# Editing a minibinder against a peptidylprolyl isomerase

The target was a peptidylprolyl isomerase from Pseudomonadota, or possibly one domain of it: MTEKNWEKGLDVFDAVYGPGASEMVKPFKDSPFNQEIVGNQFANLWGNEAFTIREKRLMVLGATAMLGRQDLVEIQMTGALVNGEFTDEQLEQIPLFMLFYAGAGNCTALFRGIEAARARVAAMKKAD

The starting design was a 77-residue minibinder: SFYTPEDKREAKAIFKEVLAEYERTGSTDALRRALGRPLSGNVFMKLMFFANALEESKDKAKVFRKAREFLEELLDR

Folding the sequences together gives this model.
Amino acid sequence: MTEKNWEKGLDVFDAVYGPGASEMVKPFKDSPFNQEIVGNQFANLWGNEAFTIREKRLMVLGATAMLGRQDLVEIQMTGALVNGEFTDEQLEQIPLFMLFYAGAGNCTALFRGIEAARARVAAMKKAD
Amino acid sequence: SFYTPEDKREAKAIFKEVLAEYERTGSTDALRRALGRPLSGNVFMKLMFFANALEESKDKAKVFRKAREFLEELLDR
């Protein structure tokens, strides 16, 4: 079993979601569930280099598209936009490609989540 | 900045609501209710970590102190 690593997990968390994302997480280290999320899921799985963050993002987007949750899509796409992971053409193609597999309702949530993330990144830049 | 001014206001309001109920009644149900409401995804995700720590703690006052320190020091900027 791979050892958990909280500090690495925080660094990977910021790499996945954007600089400063882990700030609200740091105070809550003394939680077994948070240790699994940050110290293992992020440190050891998101932090593994067999796939890039972008490649793992696409896998997660595929899974979250099936949930029909715009809010979960927005979280992922905010990180993707901050990191510059996709071109405008690729952003347009993501919901189109997924349409056949996830269905129109779920892909509407995917499209709306991408648009919400664009708005959020613009707001983040204005706040700075 | 990862957190917008709106994120900061929303997080502070939820923290105050949760703390006030806890101090009055000993209950943390306000946090569960807050997580069930429409929130921005970033605020929702981050409050989950607070909620996990709070639910798992044998010393909830300590968890609230950590959360207050964070909010007063970081989110007031």

The site was largely helical. The binder's third helix lay against a hydrophobic surface formed by target Phe13, Tyr17, Met24, Val25, Ile37, Val38 and Ile75, and hydrogen-bonded to target Ser31, Phe33 and Asn34. Its third and fourth helices both met Phe28 in a target loop, while its N-terminal segment reached target Arg120, Ala123 and Met124.

Every structure and effect on binding described here was computed rather than measured. Each variant was made from the best binder so far, called the working design.

## F2D, G41M, E56V and F70H

The variant carrying F2D, G41M, E56V and F70H was predicted to be a far weaker binder than the starting design. It could not be placed reliably on the target, so only the old contacts offered clues. Binder Phe2 had rested on target Tyr17, Gly20 and Ala21, a poor setting for a carboxylate. Valine could not reproduce the hydrogen bonds from binder Glu56 to target Ser31 and the Phe33 backbone. G41M added bulk near target Ile75, and F70H put a more polar ring beside target Met24. Any of these might have contributed.

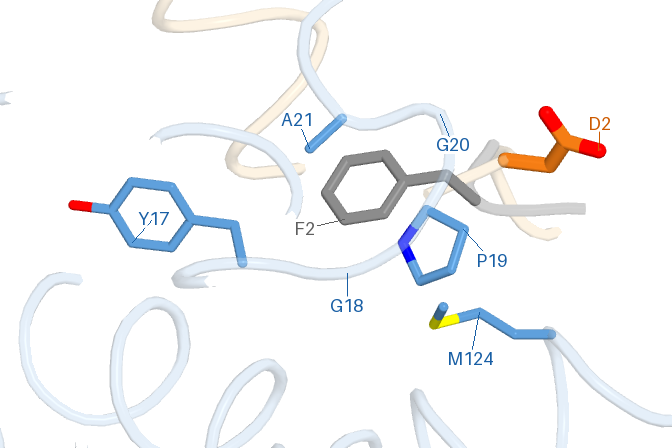
F2D, with the variant laid onto the earlier pose, showing the old side chain in gray, the new in orange and target residues including Tyr17 and Ala21 in blue. The close-ups each come from a single predicted structure, whose polar contacts are dashed; the discussion ignores those that don't recur across predictions.

## L74H

L74H was expected to leave binding as it was. Neither leucine nor histidine at this position in the binder's fourth helix made a lasting contact with the target, which probably explained the tolerance. Binder Lys46 lost its packing against target Phe13 and Ala21 at no evident cost. The edit was not kept.

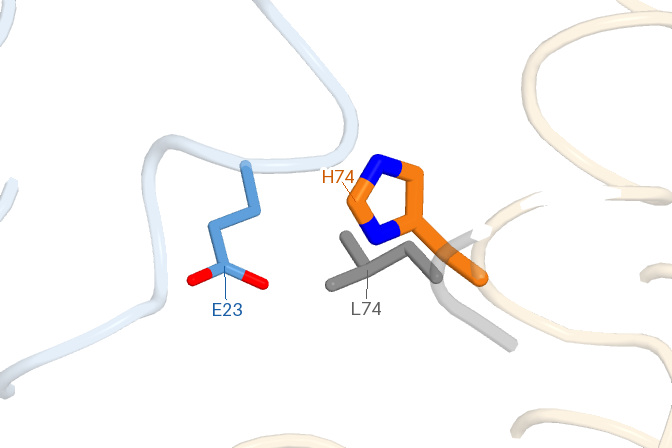
L74H, shown with target Glu23.

## F2M, F50R and V63E

For F2M, F50R and V63E together, binding was predicted to fall steeply. No trustworthy pose emerged. Binder Phe50 and Val63 had both lain against target Phe28, and surrounding that ring with charged groups plausibly spoiled a hydrophobic cluster. F2M also removed the ring beside target Tyr17, so the cause could not be isolated. The starting sequence remained the working design.

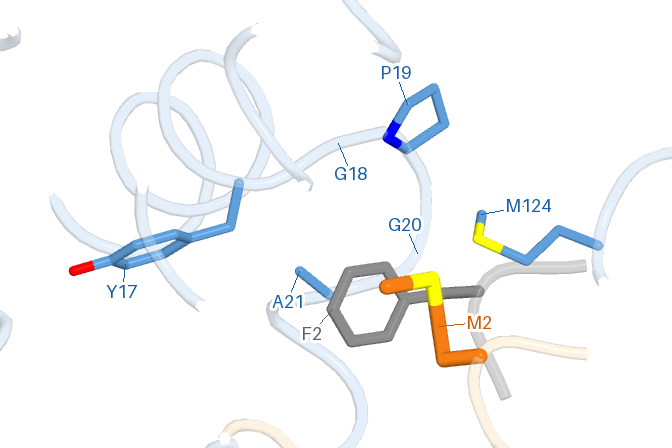
F2M, shown with target Tyr17 through Ala21 and Met124.

## K46L

With K46L, the modelled association with the target improved greatly. Lys46, in the binder's third helix, had touched target Phe13, Ala21 and Met24, all nonpolar and none able to balance its charge. Leucine touched only Met24, but binder Phe2, Met45 and Phe49 now gathered around that methionine too. Removing a charge from a greasy patch probably let it close more snugly, outweighing the loss of binder Phe2's contact with target Gly20 and binder Tyr3's hydrogen bond to the target Ala21 backbone. This variant became the working design.

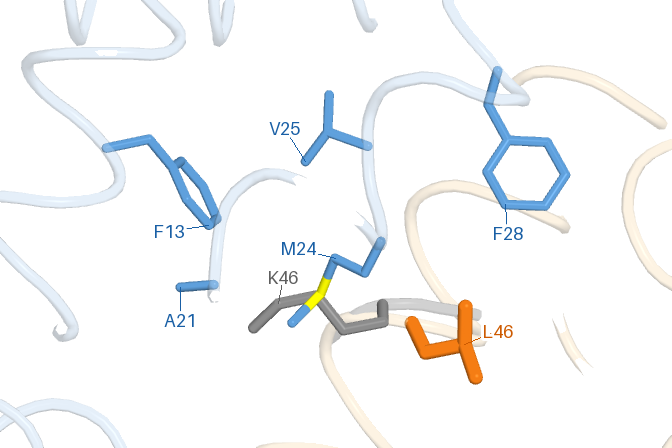
K46L, shown with target Phe13, Ala21, Met24, Val25 and Phe28.

## M45L, L46R and F50L

Next came M45L, L46R and F50L, all in the third helix. Relative to the working design, predicted affinity was sharply lowered. Binder Leu45 kept methionine's contact with target Ile75 but lost Tyr17 and Met24. Binder Arg46 still met target Met24, and binder Leu50 target Phe28, yet binder Phe49 lost hold of both. Returning a positive charge to position 46 was a likely cause, given the result with lysine, although the other edits might have shared the blame. All were discarded.

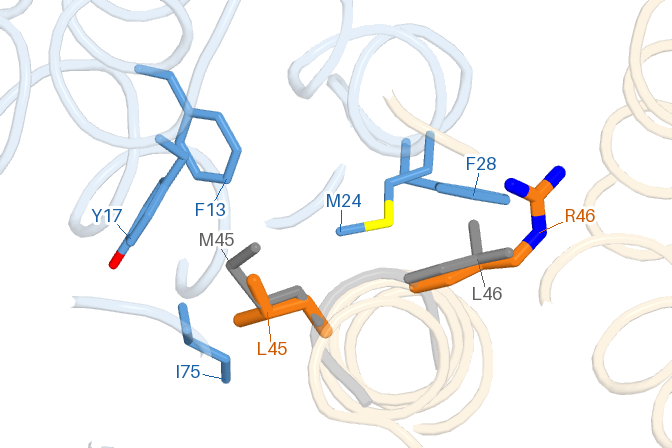
M45L and L46R, shown with target Phe13, Tyr17, Met24, Phe28 and Ile75.

## T4W, N52V and E56V

Against the working design, T4W with N52V and E56V was computed to bind far more weakly. The variant had no dependable pose. Previously, binder Asn52 had hydrogen-bonded to target Asn34, and binder Glu56 to target Ser31 and the Phe33 backbone; valine side chains could do neither job. Tryptophan might also have been too bulky for the loop position near target Ala123 and Met124. The working design stood.

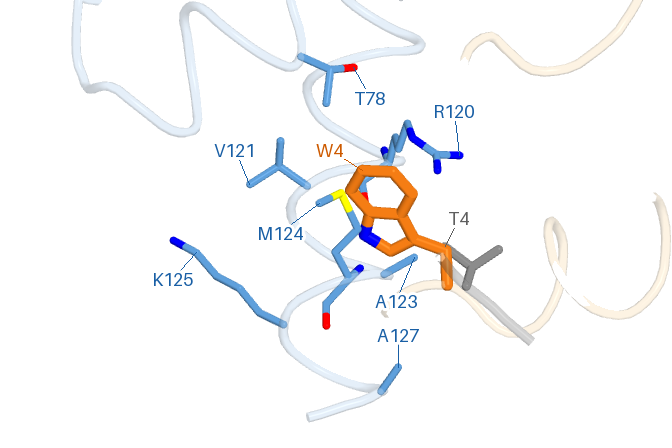
T4W, with the variant laid onto the earlier pose, near target Arg120, Ala123 and Met124.

## L71K

As a variant of the working design, L71K was predicted to be about as effective a binder. Neither side chain at this fourth-helix position steadily engaged the target. Nearby, binder Leu74 replaced Phe70 against target Glu23, and binder Lys66 lost a salt bridge to target Asp30, suggesting that these contacts were adjustable. Leucine was retained.

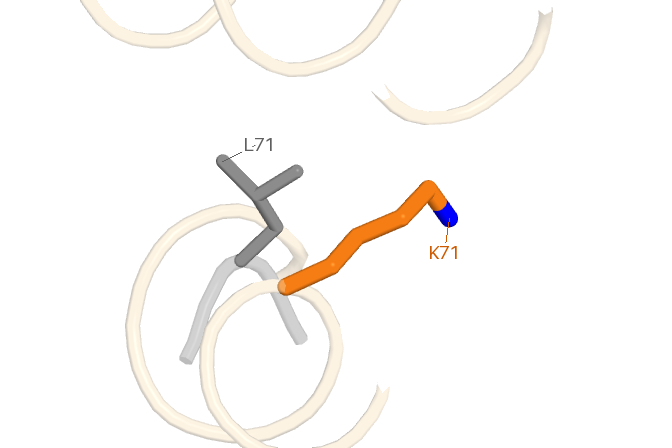
L71K, with no target residue close enough to be drawn.

## N42A, M45L and E56D

N42A, M45L and E56D were expected to leave binding essentially unchanged. Alanine gave up most of binder Asn42's contact with target Arg120. Binder Leu45 this time preserved the packing against target Tyr17, Met24 and Ile75, hinting that the earlier setback owed more to L46R or F50L. Binder Asp56, though shorter than glutamate, still offered a carboxylate to target Ser31 and the Phe33 backbone. The variant was not adopted.

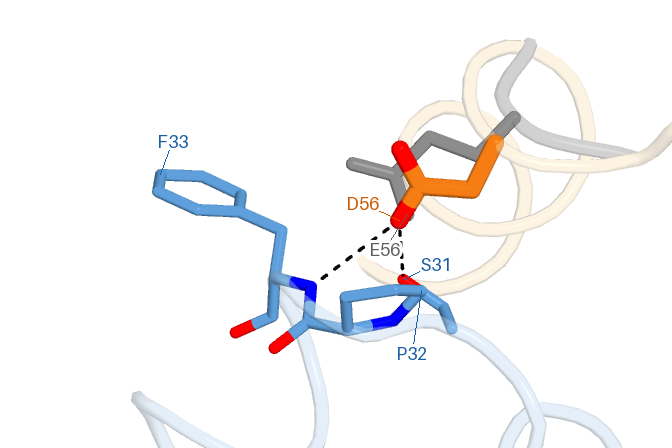
E56D, shown with target Ser31, Pro32 and Phe33.

## Y3F, N52D, A53S and E56R

For Y3F, N52D, A53S and E56R, the prediction was a large fall in binding. Binder Arg56 only grazed target Ser31, Pro32 and Phe33, forfeiting glutamate's hydrogen bonds, and binder Asp52 bonded to target Ser31 instead of Asn34. Binder Ser53 brought a hydroxyl against target Phe28, while binder Phe3 settled on target Met24. Disruption of the hydrogen-bond network seemed the likeliest explanation, though no edit was tested alone. The variant was dropped.

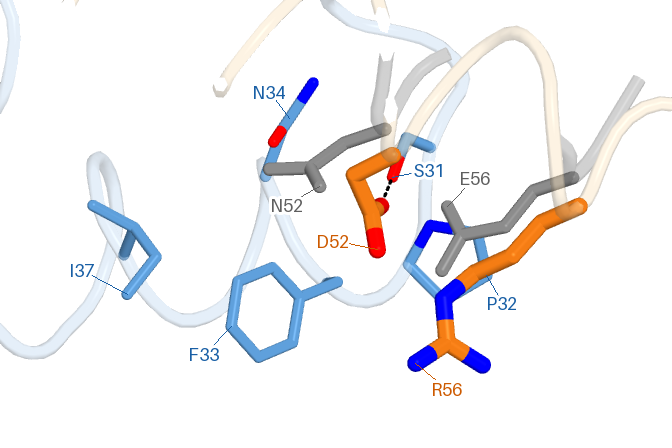
N52D and E56R, shown with target Ser31 through Asn34 and Ile37.

## N42A

With N42A alone, the modelled association seemed to hold. Asn42, early in the binder's third helix, had leaned on target Arg120, whereas alanine merely brushed target Met24, Ile75 and Arg120. Binder Phe2 gained a contact with target Ile75. The asparagine appeared dispensable, but the working design stayed the same.

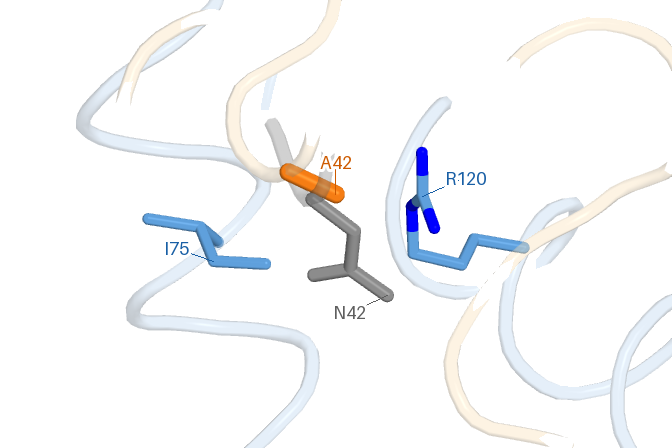
N42A, shown with target Ile75 and Arg120.

## A11L, N42A and E56D

A11L was then combined with N42A and E56D. Predicted affinity was neither clearly raised nor lowered. Position 11, in the binder's first helix, had no persistent target contact before or after. Binder Ala42 again loosened the contact with target Arg120, and binder Asp56 again preserved the hydrogen bonds to target Ser31 and Phe33. This variant was set aside.

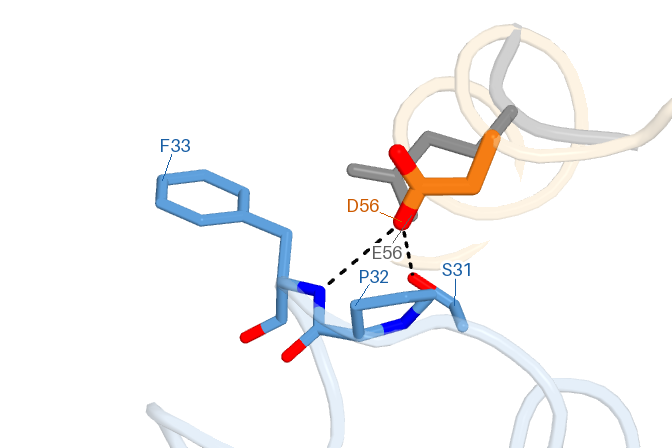
E56D, shown beside target Ser31, Pro32 and Phe33.

## Y3F, N42A and R77Q

Compared with the working design, Y3F with N42A and R77Q was computed to bind more strongly. In the binder's N-terminal loop, Tyr3 had only skimmed target Met24 and Arg120; without the hydroxyl, the ring packed against Met24. Binder Phe44 also gained a contact with target Leu72. At the binder's C terminus, glutamine lost arginine's faint contact with target Glu23.

Because N42A alone had been neutral, the gain presumably involved Y3F, R77Q or the combination, with fuller burial of target Met24 a plausible reason. All three edits entered the working design.

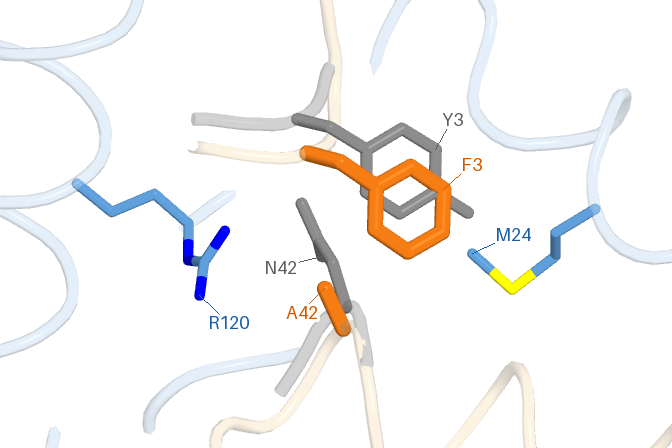
N42A and Y3F, shown with target Met24 and Arg120.

## F44Q

The F44Q variant was predicted to be roughly as good a binder as the new working design. Glutamine at this third-helix position surrendered the packing on target Leu72 and made only glancing contact with target Arg69 and Asp71. The Leu72 contact therefore seemed to matter little, perhaps because its charged surroundings also suited a polar residue. Phenylalanine stayed.

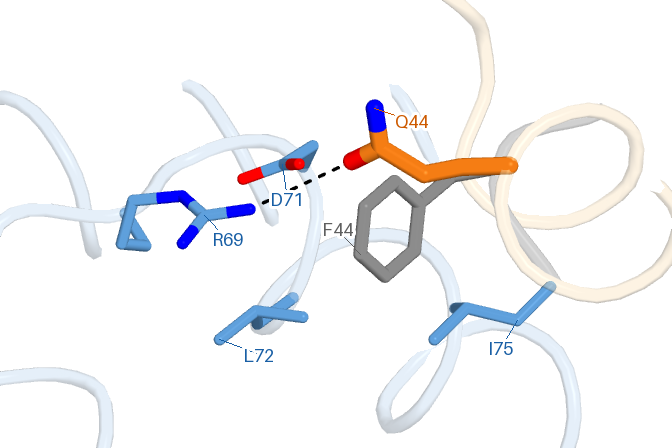
F44Q, shown with target Arg69, Asp71, Leu72 and Ile75.

## L39K, S40Y, A53L and A67E

L39K, S40Y, A53L and A67E were expected to weaken binding severely. Binder Ala53 and Ala67 had both fitted against target Phe28. The larger Leu53 spread onto target Asp30 and Ser31, while binder Glu67 set a charge beside the ring. Binder Val63, Lys66 and Phe70 lost contacts with target Phe28, Pro27 and Glu23, respectively, as though crowding had displaced the fourth helix.

In the loop before the binder's third helix, Tyr40 exchanged serine's hydrogen bond to target Arg120 for a backbone bond to target Asp71 and packing on Leu72 and Ile75. Binder Lys39, like leucine, scarcely reached the target. The effects could not be separated, and none of the edits was kept.

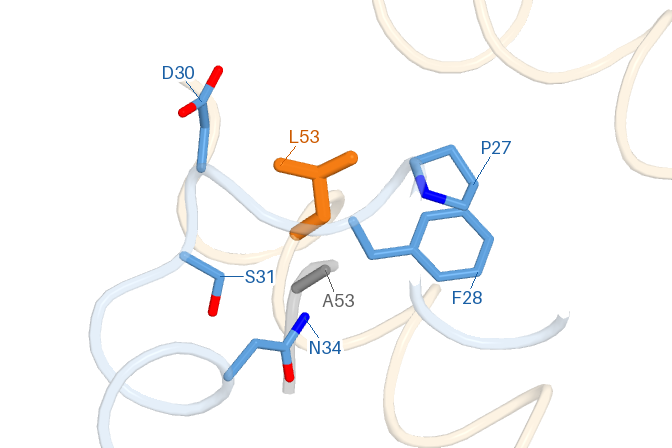
A53L, shown with target Pro27, Phe28, Asp30, Ser31 and Asn34.

## T4I, D7E, M45L and E56D

For T4I, D7E, M45L and E56D, binding was predicted to rise. Binder Thr4 had been resting on target Arg120, whereas isoleucine met the nonpolar target residues Ala123 and Met124. Glu7, in the binder's first helix, preserved aspartate's salt bridge to target Arg120, despite approaching the like charge of target Glu74. Binder Leu45 lost target Phe13 but held Tyr17, Met24 and Ile75, and binder Asp56 kept the existing hydrogen bonds. Binder Phe2 added packing on target Gly20 and Arg120.

Since M45L and E56D had appeared in a neutral variant, T4I and D7E were the likelier contributors, though neither was isolated. All four were carried forward.

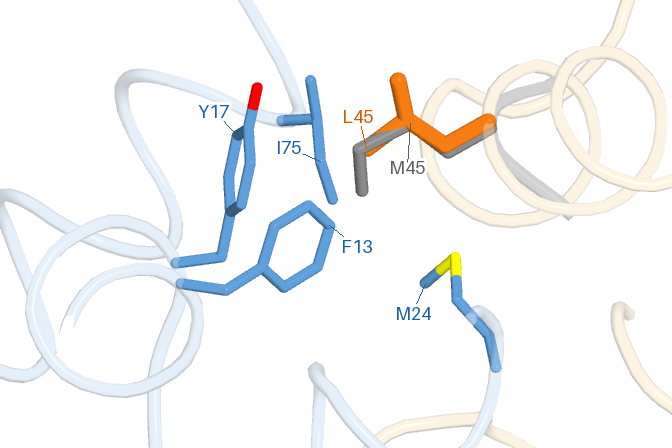
M45L, shown with target Phe13, Tyr17, Met24 and Ile75.

## F2M, F3V and E7W

With F2M, F3V and E7W, the modelled association deteriorated greatly. Binder Phe2 had nestled among target Tyr17, Gly20, Ala21, Met24, Ile75 and Arg120, with binder Phe3 also covering Met24. Neither replacement kept a stable contact. Binder Trp7 reached target Met24 but sacrificed the salt bridge to Arg120, and binder Ile4 left target Ala123 and Met124. The N-terminal segment had apparently lost its anchorage, and the variant was rejected.

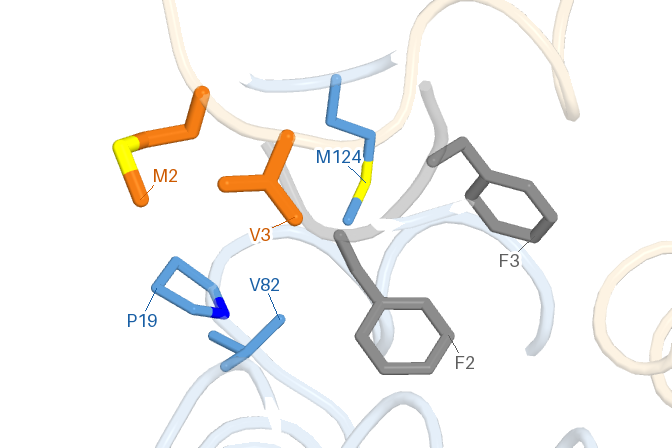
F2M and F3V, with the old binder laid onto the new pose, shown with target Pro19, Val82 and Met124.

## The final design and what the target favored

The best design carried Y3F, T4I, D7E, N42A, M45L, K46L, E56D and R77Q, and was predicted to bind far better than the start, in a confidently modelled pose: SFFIPEEKREAKAIFKEVLAEYERTGSTDALRRALGRPLSGAVFLLLMFFANALEDSKDKAKVFRKAREFLEELLDQ

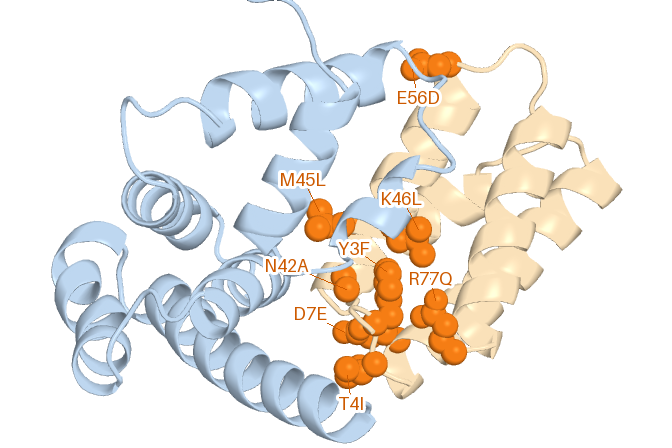
The final complex, with the target pale blue, the binder pale orange and side chains that differ from the start as orange spheres.

The predictions favored a hydrophobic enclosure for target Met24. Leucine at binder position 46 gave the clearest gain, and binder Phe2, Phe3, Phe70 and leucine or methionine at 45 completed the enclosure. Binder Phe49, never edited, spanned the neighboring nonpolar surface. Around target Phe28, the better designs kept nonpolar Phe50 and Val63 and small alanines at binder positions 53 and 67.

At the edges, the predictions favored matched polar groups: binder Asn52 for target Asn34, aspartate or glutamate at 56 for target Ser31 and the Phe33 backbone, and an acid at 7 for target Arg120, with binder Ile4 covering target Ala123 and Met124 nearby. Binder positions 11, 42, 44, 71 and 74 tolerated the replacements tried.

The changes to avoid, inferred mostly from combined edits, were charge at binder position 46, charge or added bulk against target Phe28, loss of the aromatic ring at binder position 2, and loss of the carboxylate at binder position 56.